# A nanobody against a PTS sugar transporter subunit IIA

The target is PTS sugar transporter subunit IIA from Helcococcus kunzii: MDKNLISIGFNAKGKEEAIREAGRLLKDNGYCNENYVDSMVETEKKLGPYIVITKNIAMPHARPEDGAKKSGFSIVRLKEPIEFGNKENDPVKVVIGLCAFTNEEHVNTMSQIAEMMLNPEKTEIIFNGDIEEFSKI

The starting nanobody, numbered sequentially rather than by an antibody scheme, is: QVQLVESGGGLVQPGGSLRLSCAASRSISDLLFVGWYRQAPGKERESVASHWSTGSTNYADSVKGRFTISRDNAKNTVYLQMNSLKPEDTAVYYCTTIDRRNFHISWGQGTQVTVSS

A model of the two together, with the target as the first chain:
Amino acid sequence: MDKNLISIGFNAKGKEEAIREAGRLLKDNGYCNENYVDSMVETEKKLGPYIVITKNIAMPHARPEDGAKKSGFSIVRLKEPIEFGNKENDPVKVVIGLCAFTNEEHVNTMSQIAEMMLNPEKTEIIFNGDIEEFSKI
Amino acid sequence: QVQLVESGGGLVQPGGSLRLSCAASRSISDLLFVGWYRQAPGKERESVASHWSTGSTNYADSVKGRFTISRDNAKNTVYLQMNSLKPEDTAVYYCTTIDRRNFHISWGQGTQVTVSS
């Protein structure tokens, strides 16, 4: 995984800042525009804790028409866990920003994320690995 | 939230067959991913078979040619056909899904498969 899409130990004051860092990594690396990042935040406001997709992981996203340019994802490991309001899955330790350009690319990107979250070795890297270990993702 | 109920486990002799079922509380056409995982005593949980909404299917090397994942959209059910069972297939088998719309990951409670003479 490209280390420019990874932020380890990010000190977020709240869930919006965490979402914006995940979006910033995508924007700064050419995956989306600023409107997409704004839309990720607005989607969380509408859906609330539904973006907390499994234990300790939130996956904010927006629609391709909101400003996606190419498909990919970012990983933000928070310095301190944050309550997003999902009783089953909180606190959030990792935020995965999702950007998909087409429906087909969306599935391919989700395949990579799912393998990452459903494989114990890759899960260990996401929560506890150093930056060099992310090459294994 | 998708609720998953596995069934079809049990005791079987080596060389035998079992068919596991995973009933979903919502339409399985709304699922991005369905998968079967297993965990033997003292071991980590491992992927057995998976099926993606694109039609892509993957199997662990240890089960290729013996196990088949399939789905019946009308019954909202995912299946794992297990043939030529071996003692090393003994495990609790779990169904897992990813919701296409909100990307939530759901797990069933598991069903025991025991292969012994």

All structures here are predicted, and the binding outcomes are computed from them rather than measured.

## Around binder position 103

It is p.Leu32Gln/p.Phe103Ile that is evaluated first, and the variant is predicted to bind more loosely than the starting design. Originally, Leu32 in CDR1 touches target Met110, while Phe103 in CDR3 sits in a pocket formed by target Met59, His61, Leu98, His106 and Met110. The variant has no reliable placement. Either the added polarity or the lost ring could be responsible.

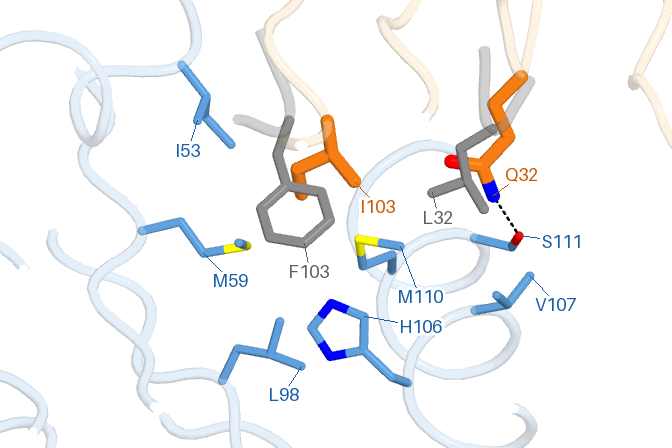
The p.Leu32Gln/p.Phe103Ile variant near target Met59, His106 and Met110, with old side chains in gray, new ones in orange and target residues in blue. Here and below, any dashes link polar atoms that lie close in one sampled model; only those that persist from model to model count as bonds in the text.

In the prediction, p.Phe103Tyr appears to improve binding. Tyrosine keeps the contacts of phenylalanine and adds a hydrogen bond to target His106. A ring with a polar tip plausibly suits a pocket that mixes nonpolar side chains with histidines. This variant becomes the best design so far.

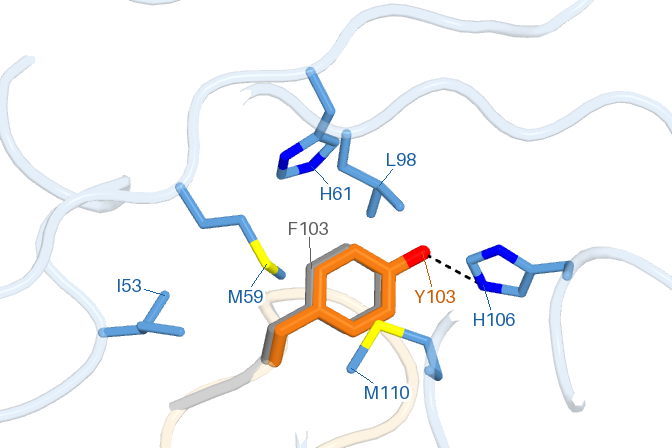
The p.Phe103Tyr substitution among target Met59, His61, Leu98, His106 and Met110.

In terms of predicted binding, p.Ile98Val/p.Ile105Arg is a large step backward. Both positions lie in CDR3. Binder Ile98 touches target Ala114, while binder Ile105 shares a backbone hydrogen bond with target Ile53 and rests against target Thr54, Met117 and Leu118. The variant cannot be positioned with confidence. Charge on this largely nonpolar patch may be costly, but so may shortening residue 98.

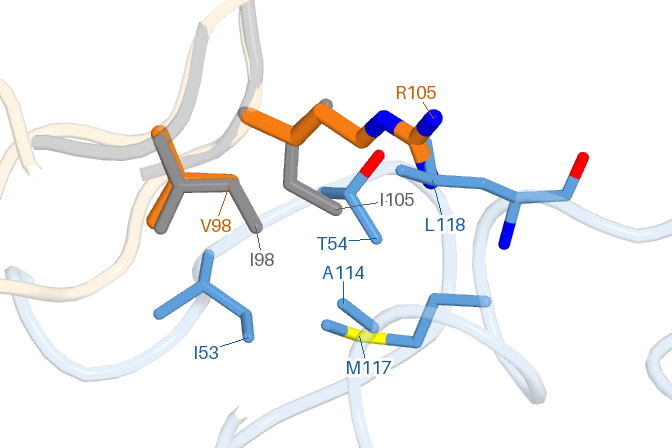
The p.Ile98Val/p.Ile105Arg variant laid onto the earlier design's pose, near target Ile53, Ala114, Met117 and Leu118.

Should p.Tyr103Trp be adopted, the target is expected to be held more weakly. The well-defined pocket contacts of tyrosine give way to an uncertain pose. Tryptophan is bulkier and has no hydroxyl, so being aromatic may not be enough here.

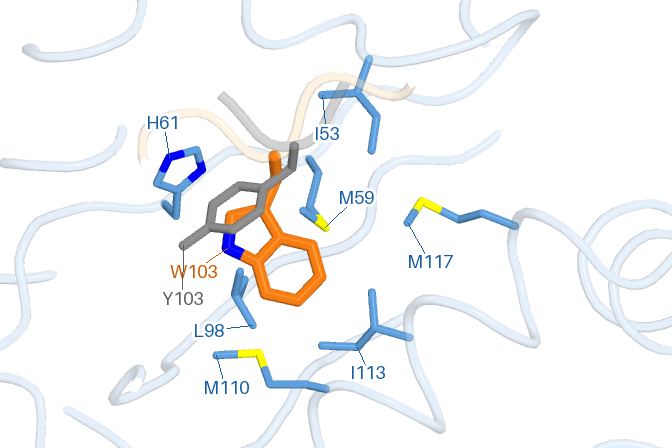
The p.Tyr103Trp substitution near target Met59, His61, Leu98 and Met110.

Here p.Tyr103Ile is examined, and predicted binding is greatly diminished. Again no dependable pose emerges. A short, branched side chain presumably cannot fill the space that the flat ring occupies, and it offers no hydrogen bond to target His106.

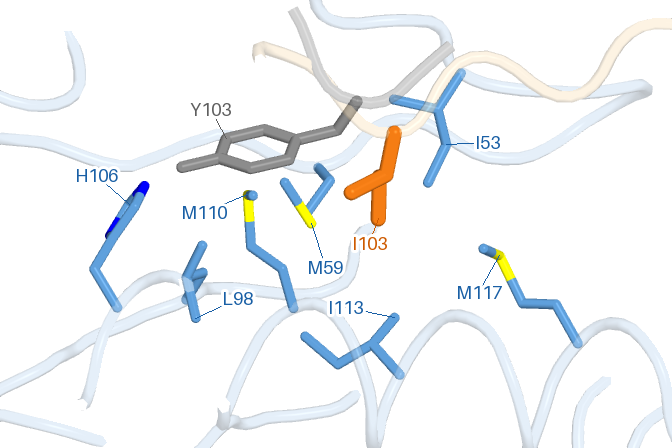
The p.Tyr103Ile substitution near target Met59, Leu98, His106 and Met110.

According to the model, p.Thr54Asp/p.Tyr103Phe probably impairs binding. In CDR2, binder Asp54 touches target Val107 just as threonine does. Phe103 keeps the pocket contacts but loses the hydrogen bond to target His106. That fits the earlier preference for tyrosine, although the new charge beside a valine may also contribute.

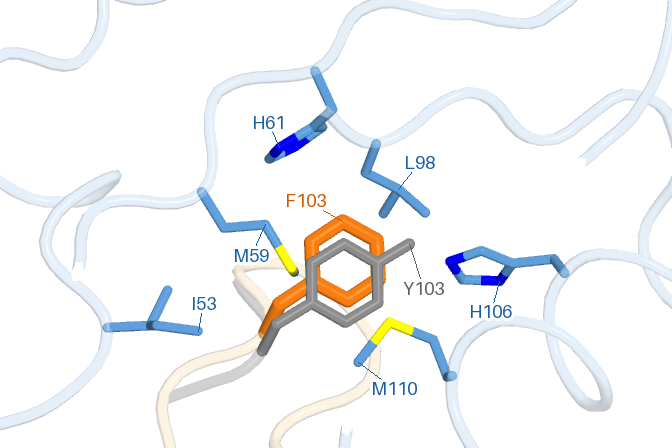
The p.Tyr103Phe substitution among target Met59, His61, Leu98, His106 and Met110.

## CDR3 beside target Ile53 and Ala114

Next comes p.Ile98Tyr, which yields a much looser predicted binder than the best design so far. Binder Ile98 lies against target Ala114, whereas the tyrosine variant settles into no clear pose. Alanine lets a partner come close to the helix backbone, and there may be too little room for a large ring.

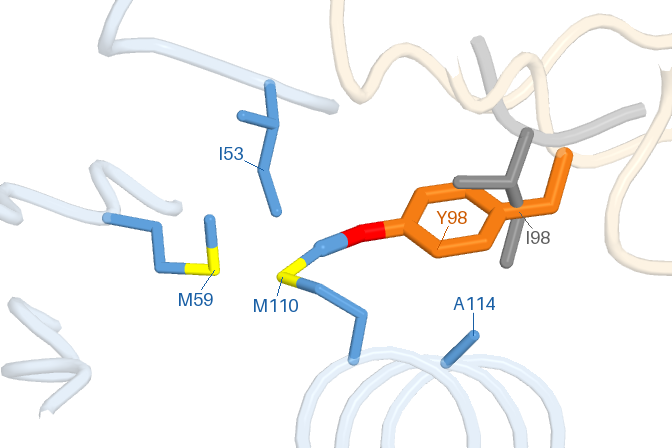
The p.Ile98Tyr substitution near target Met110 and Ala114.

The substitution p.Ile105Val appears to strengthen modelled binding. Valine keeps the backbone hydrogen bond with target Ile53 and the contacts with target Thr54 and Met117, but no longer reaches Leu118. Elsewhere, binder Asn102 now touches and hydrogen bonds to target Tyr50, and binder Tyr103 meets target Ile53. The smaller side chain may let CDR3 seat itself better. With Tyr103 and Val105, this is now the best design so far.

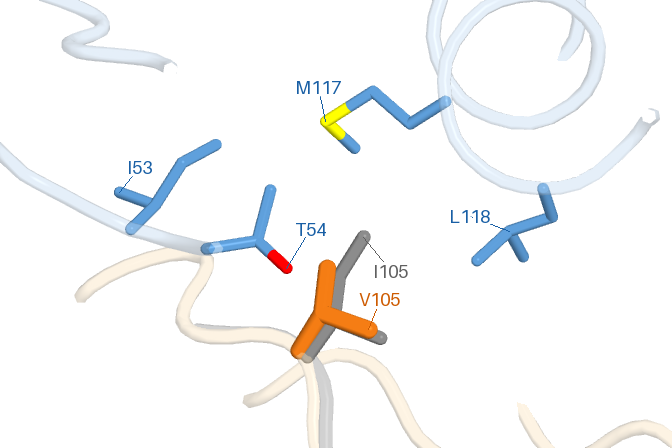
The p.Ile105Val substitution beside target Ile53, Thr54, Met117 and Leu118.

For predicted binding, p.Val105Trp is a step backward. Tryptophan preserves the contacts of valine and extends to target Ala114 and Leu118, while binder Leu32 picks up target Val107. However, binder Trp52 leaves target Met110, binder Ile98 leaves Ala114, and binder Asn102 loses its hydrogen bond to Tyr50. A large side chain seems to gain its own contacts at the expense of others.

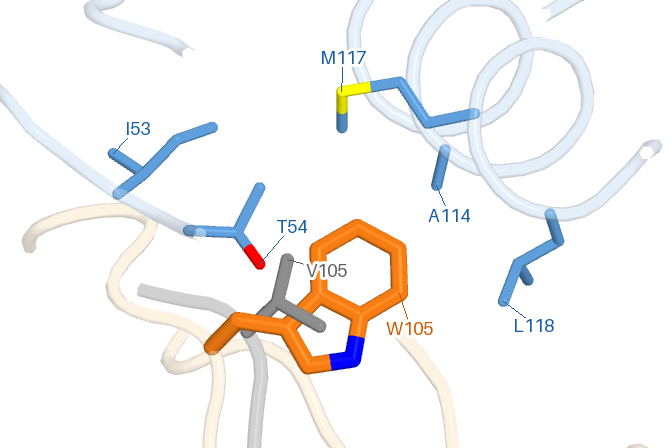
The p.Val105Trp substitution beside target Ile53, Thr54, Ala114, Met117 and Leu118.

If p.Ile98Val/p.Tyr103Phe is adopted, the predicted hold on the target becomes far weaker. Binder Ile98 and Tyr103 normally engage target Ala114 and the His106 pocket, respectively, but this variant has no trustworthy pose. Earlier designs with Phe103 do find one, which casts suspicion on Val98, although that substitution is never tested alone.

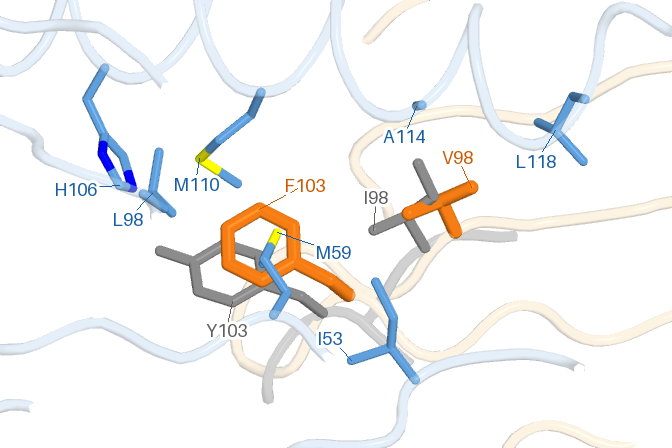
The p.Ile98Val/p.Tyr103Phe variant near target Met59, His106, Met110 and Ala114.

With p.Val105Thr under examination, modelled binding falls sharply. Valine sits against target Thr54 and Met117, while the threonine variant cannot be placed reliably. The side chains have nearly the same shape, with a hydroxyl replacing a methyl. This suggests that polarity is the problem, since burying a hydroxyl is costly unless it finds a partner.

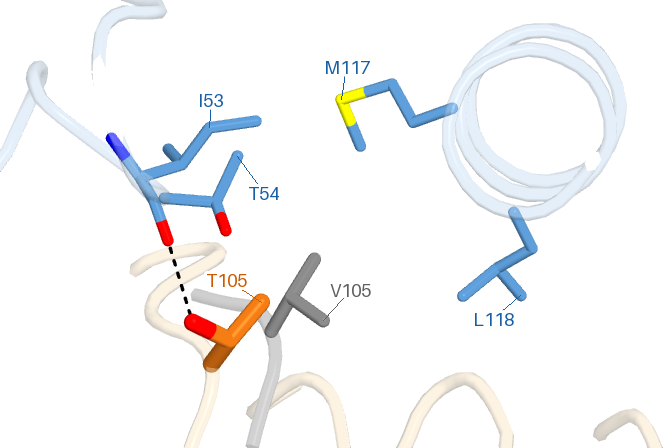
The p.Val105Thr substitution beside target Ile53, Thr54, Met117 and Leu118.

## CDR1 and CDR2 along the target helix

The pair p.Trp52Phe/p.Asn102Ala probably impairs binding severely, the prediction indicates. In the best design so far, Trp52 of CDR2 spans target Val107, Met110, Ser111 and Ala114, whereas phenylalanine reaches only Met110 and Ser111. Binder Ala102 still touches target Tyr50 but loses the hydrogen bond, and binder His104 gains contact with that tyrosine. Reduced helix coverage and the missing bond could both matter.

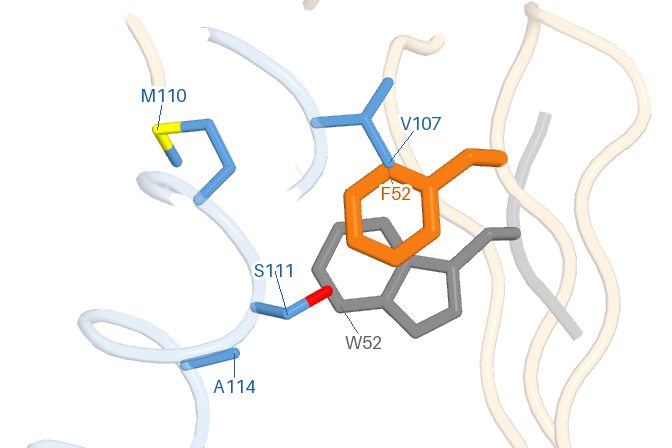
The p.Trp52Phe substitution against target Val107, Met110, Ser111 and Ala114.

It is p.Phe33Leu that is evaluated next, and it is predicted to give a much looser binder. Phe33 in CDR1 rests on target Leu118, while leucine only grazes Leu118 and Ala114. The nanobody shifts, and binder Asn102 loses touch with target Tyr50 as binder His104 comes against it. The ring may therefore help set the position of the whole binder.

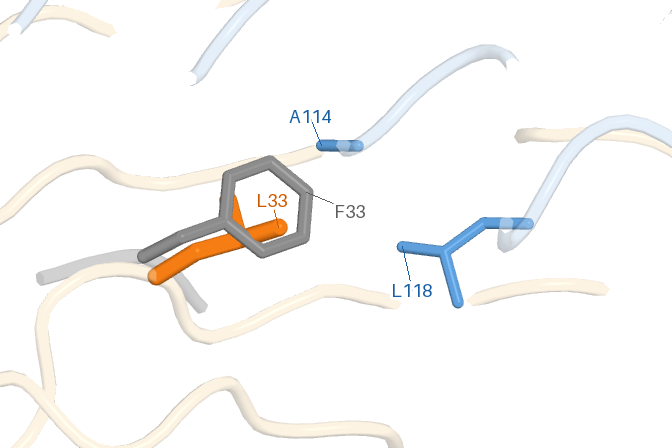
The p.Phe33Leu substitution near target Ala114 and Leu118.

At the neighboring position, p.Leu32Phe appears to weaken computed binding. Phenylalanine retains target Met110 and adds His106. Meanwhile, binder Trp52 loses target Met110, binder Thr54 loses target Val107, and binder Tyr103 loses target Ile53. As with Trp105, the extra bulk seems to disturb the fit elsewhere.

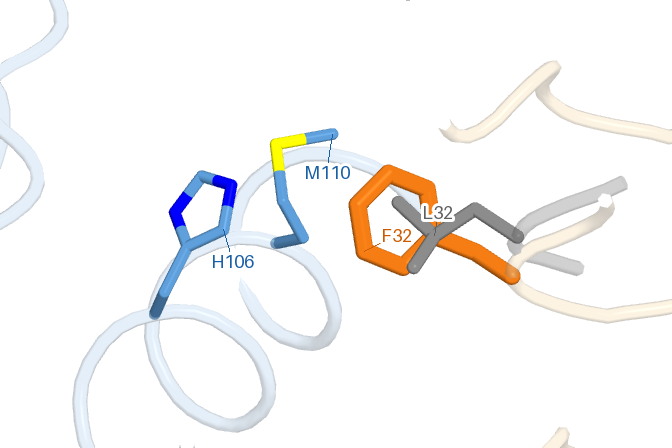
The p.Leu32Phe substitution beside target His106 and Met110.

Judged by predicted binding, p.Trp52Leu is a major step backward. Of the helix surface that tryptophan covers, leucine touches only target Ser111. New contacts of binder Phe33 with target Ala114 and binder His104 with target Tyr50 do not compensate. With this substitution made alone, the broad indole ring emerges as the likely requirement.

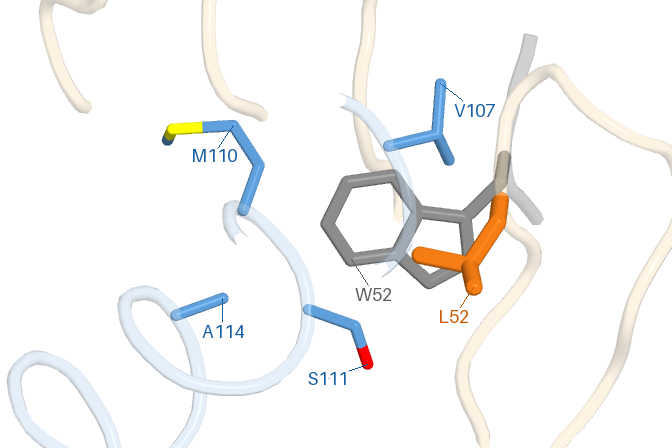
The p.Trp52Leu substitution near target Val107, Met110, Ser111 and Ala114.

## CDR2 and CDR3 across the target's loop and helix

Should p.Thr54Asn/p.His104Gln be adopted, the target is predicted to be held more tightly. Binder Asn54 keeps the contact with target Val107. In CDR3, His104 hydrogen bonds to the backbone of target Tyr50 and touches Ile53. Gln104 does the same, but also bonds to the backbone of target Val52 and lies against Tyr50. Binder Asn102 gives up Tyr50, and binder Ile98 gives up Ala114.

A flexible amide is well suited to exposed backbone, making Gln104 an attractive explanation, but neither substitution is tested separately. Both are carried forward in the best design so far.

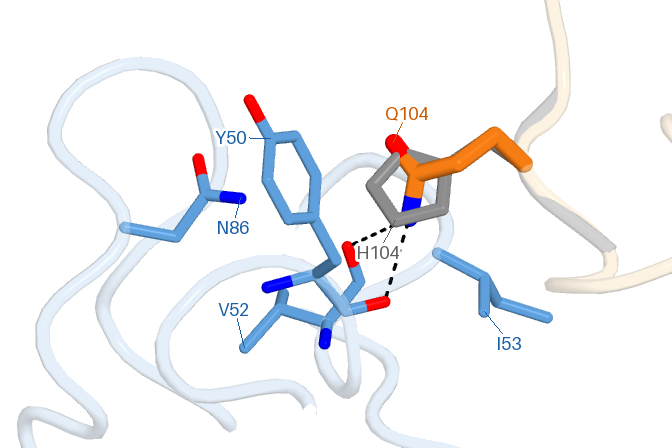
The p.His104Gln substitution beside target Tyr50, Val52 and Ile53.

Here p.Tyr103Trp is examined on the updated design, and predicted binding is greatly diminished. This time a pose is available. Tryptophan touches target Met59, Leu98 and Met110 but loses His61 and His106, including the hydrogen bond. It seems to satisfy only the nonpolar part of the pocket.

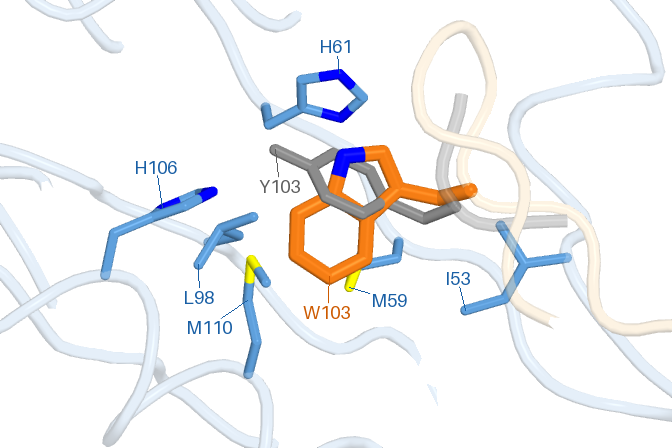
The p.Tyr103Trp substitution among target Met59, His61, Leu98, His106 and Met110.

On the same background, p.Trp52Leu probably impairs binding heavily, according to the model. Leucine again keeps only target Ser111, giving up Val107, Met110 and Ala114. Binder Phe33 and Ile98 both come into contact with Ala114, yet apparently cannot replace the indole.

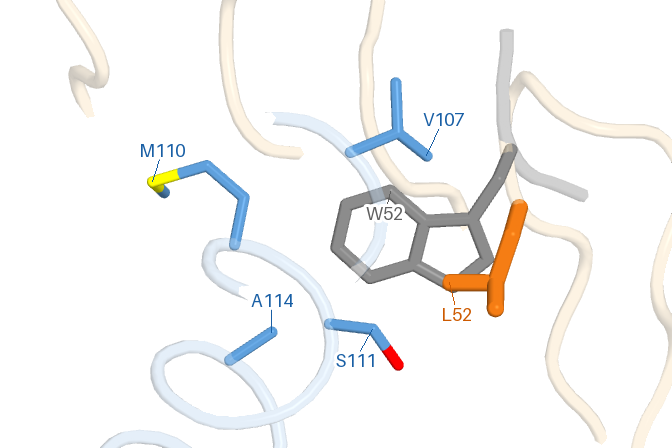
The p.Trp52Leu substitution facing target Val107, Met110, Ser111 and Ala114.

## The interface as a whole

The best design overall carries p.Thr54Asn/p.Phe103Tyr/p.His104Gln/p.Ile105Val. It is predicted to bind far better than the starting nanobody, with moderate confidence in the modelled interface.

Its sequence is: QVQLVESGGGLVQPGGSLRLSCAASRSISDLLFVGWYRQAPGKERESVASHWSNGSTNYADSVKGRFTISRDNAKNTVYLQMNSLKPEDTAVYYCTTIDRRNYQVSWGQGTQVTVSS

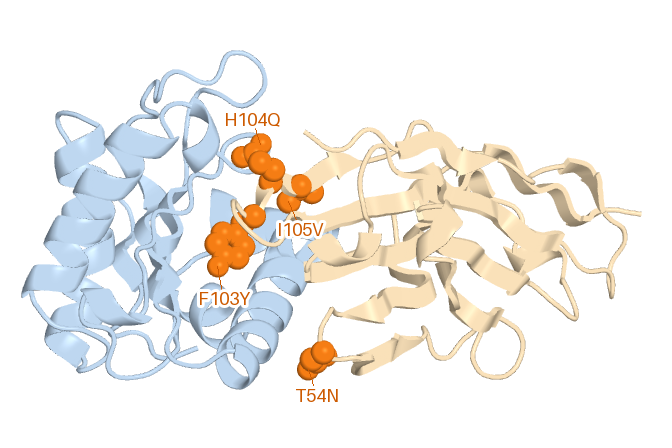
The whole final complex, with the target in pale blue, the binder in pale orange and side chains that differ from the start as orange spheres.

The predictions favor aromatic anchors of particular shapes. At binder position 103, tyrosine fills the pocket and hydrogen bonds to target His106. Phenylalanine is less favorable, and tryptophan and isoleucine fare poorly. Binder Trp52 covers the target helix from Val107 to Ala114, and binder Phe33 rests on target Leu118, alongside framework residues Tyr37 and Trp107. Leucine is a poor replacement at either 52 or 33.

Along the target loop, the predictions favor hydrogen bonds to the backbone. Binder Gln104 reaches target Tyr50 and Val52, although its benefit cannot be separated from that of binder Asn54. Binder position 105 pairs its own backbone with target Ile53 and does best with a small, nonpolar valine.

They also favor keeping Leu32 and Ile98 in the binder. Every variant altering residue 98 fares much worse, even though that isoleucine makes no direct contact in the final model. The changes to avoid are shrinking the aromatic anchors, introducing polarity at binder position 105, and adding bulk at binder positions 32, 98 or 105, where a larger side chain appears to disrupt more than it adds.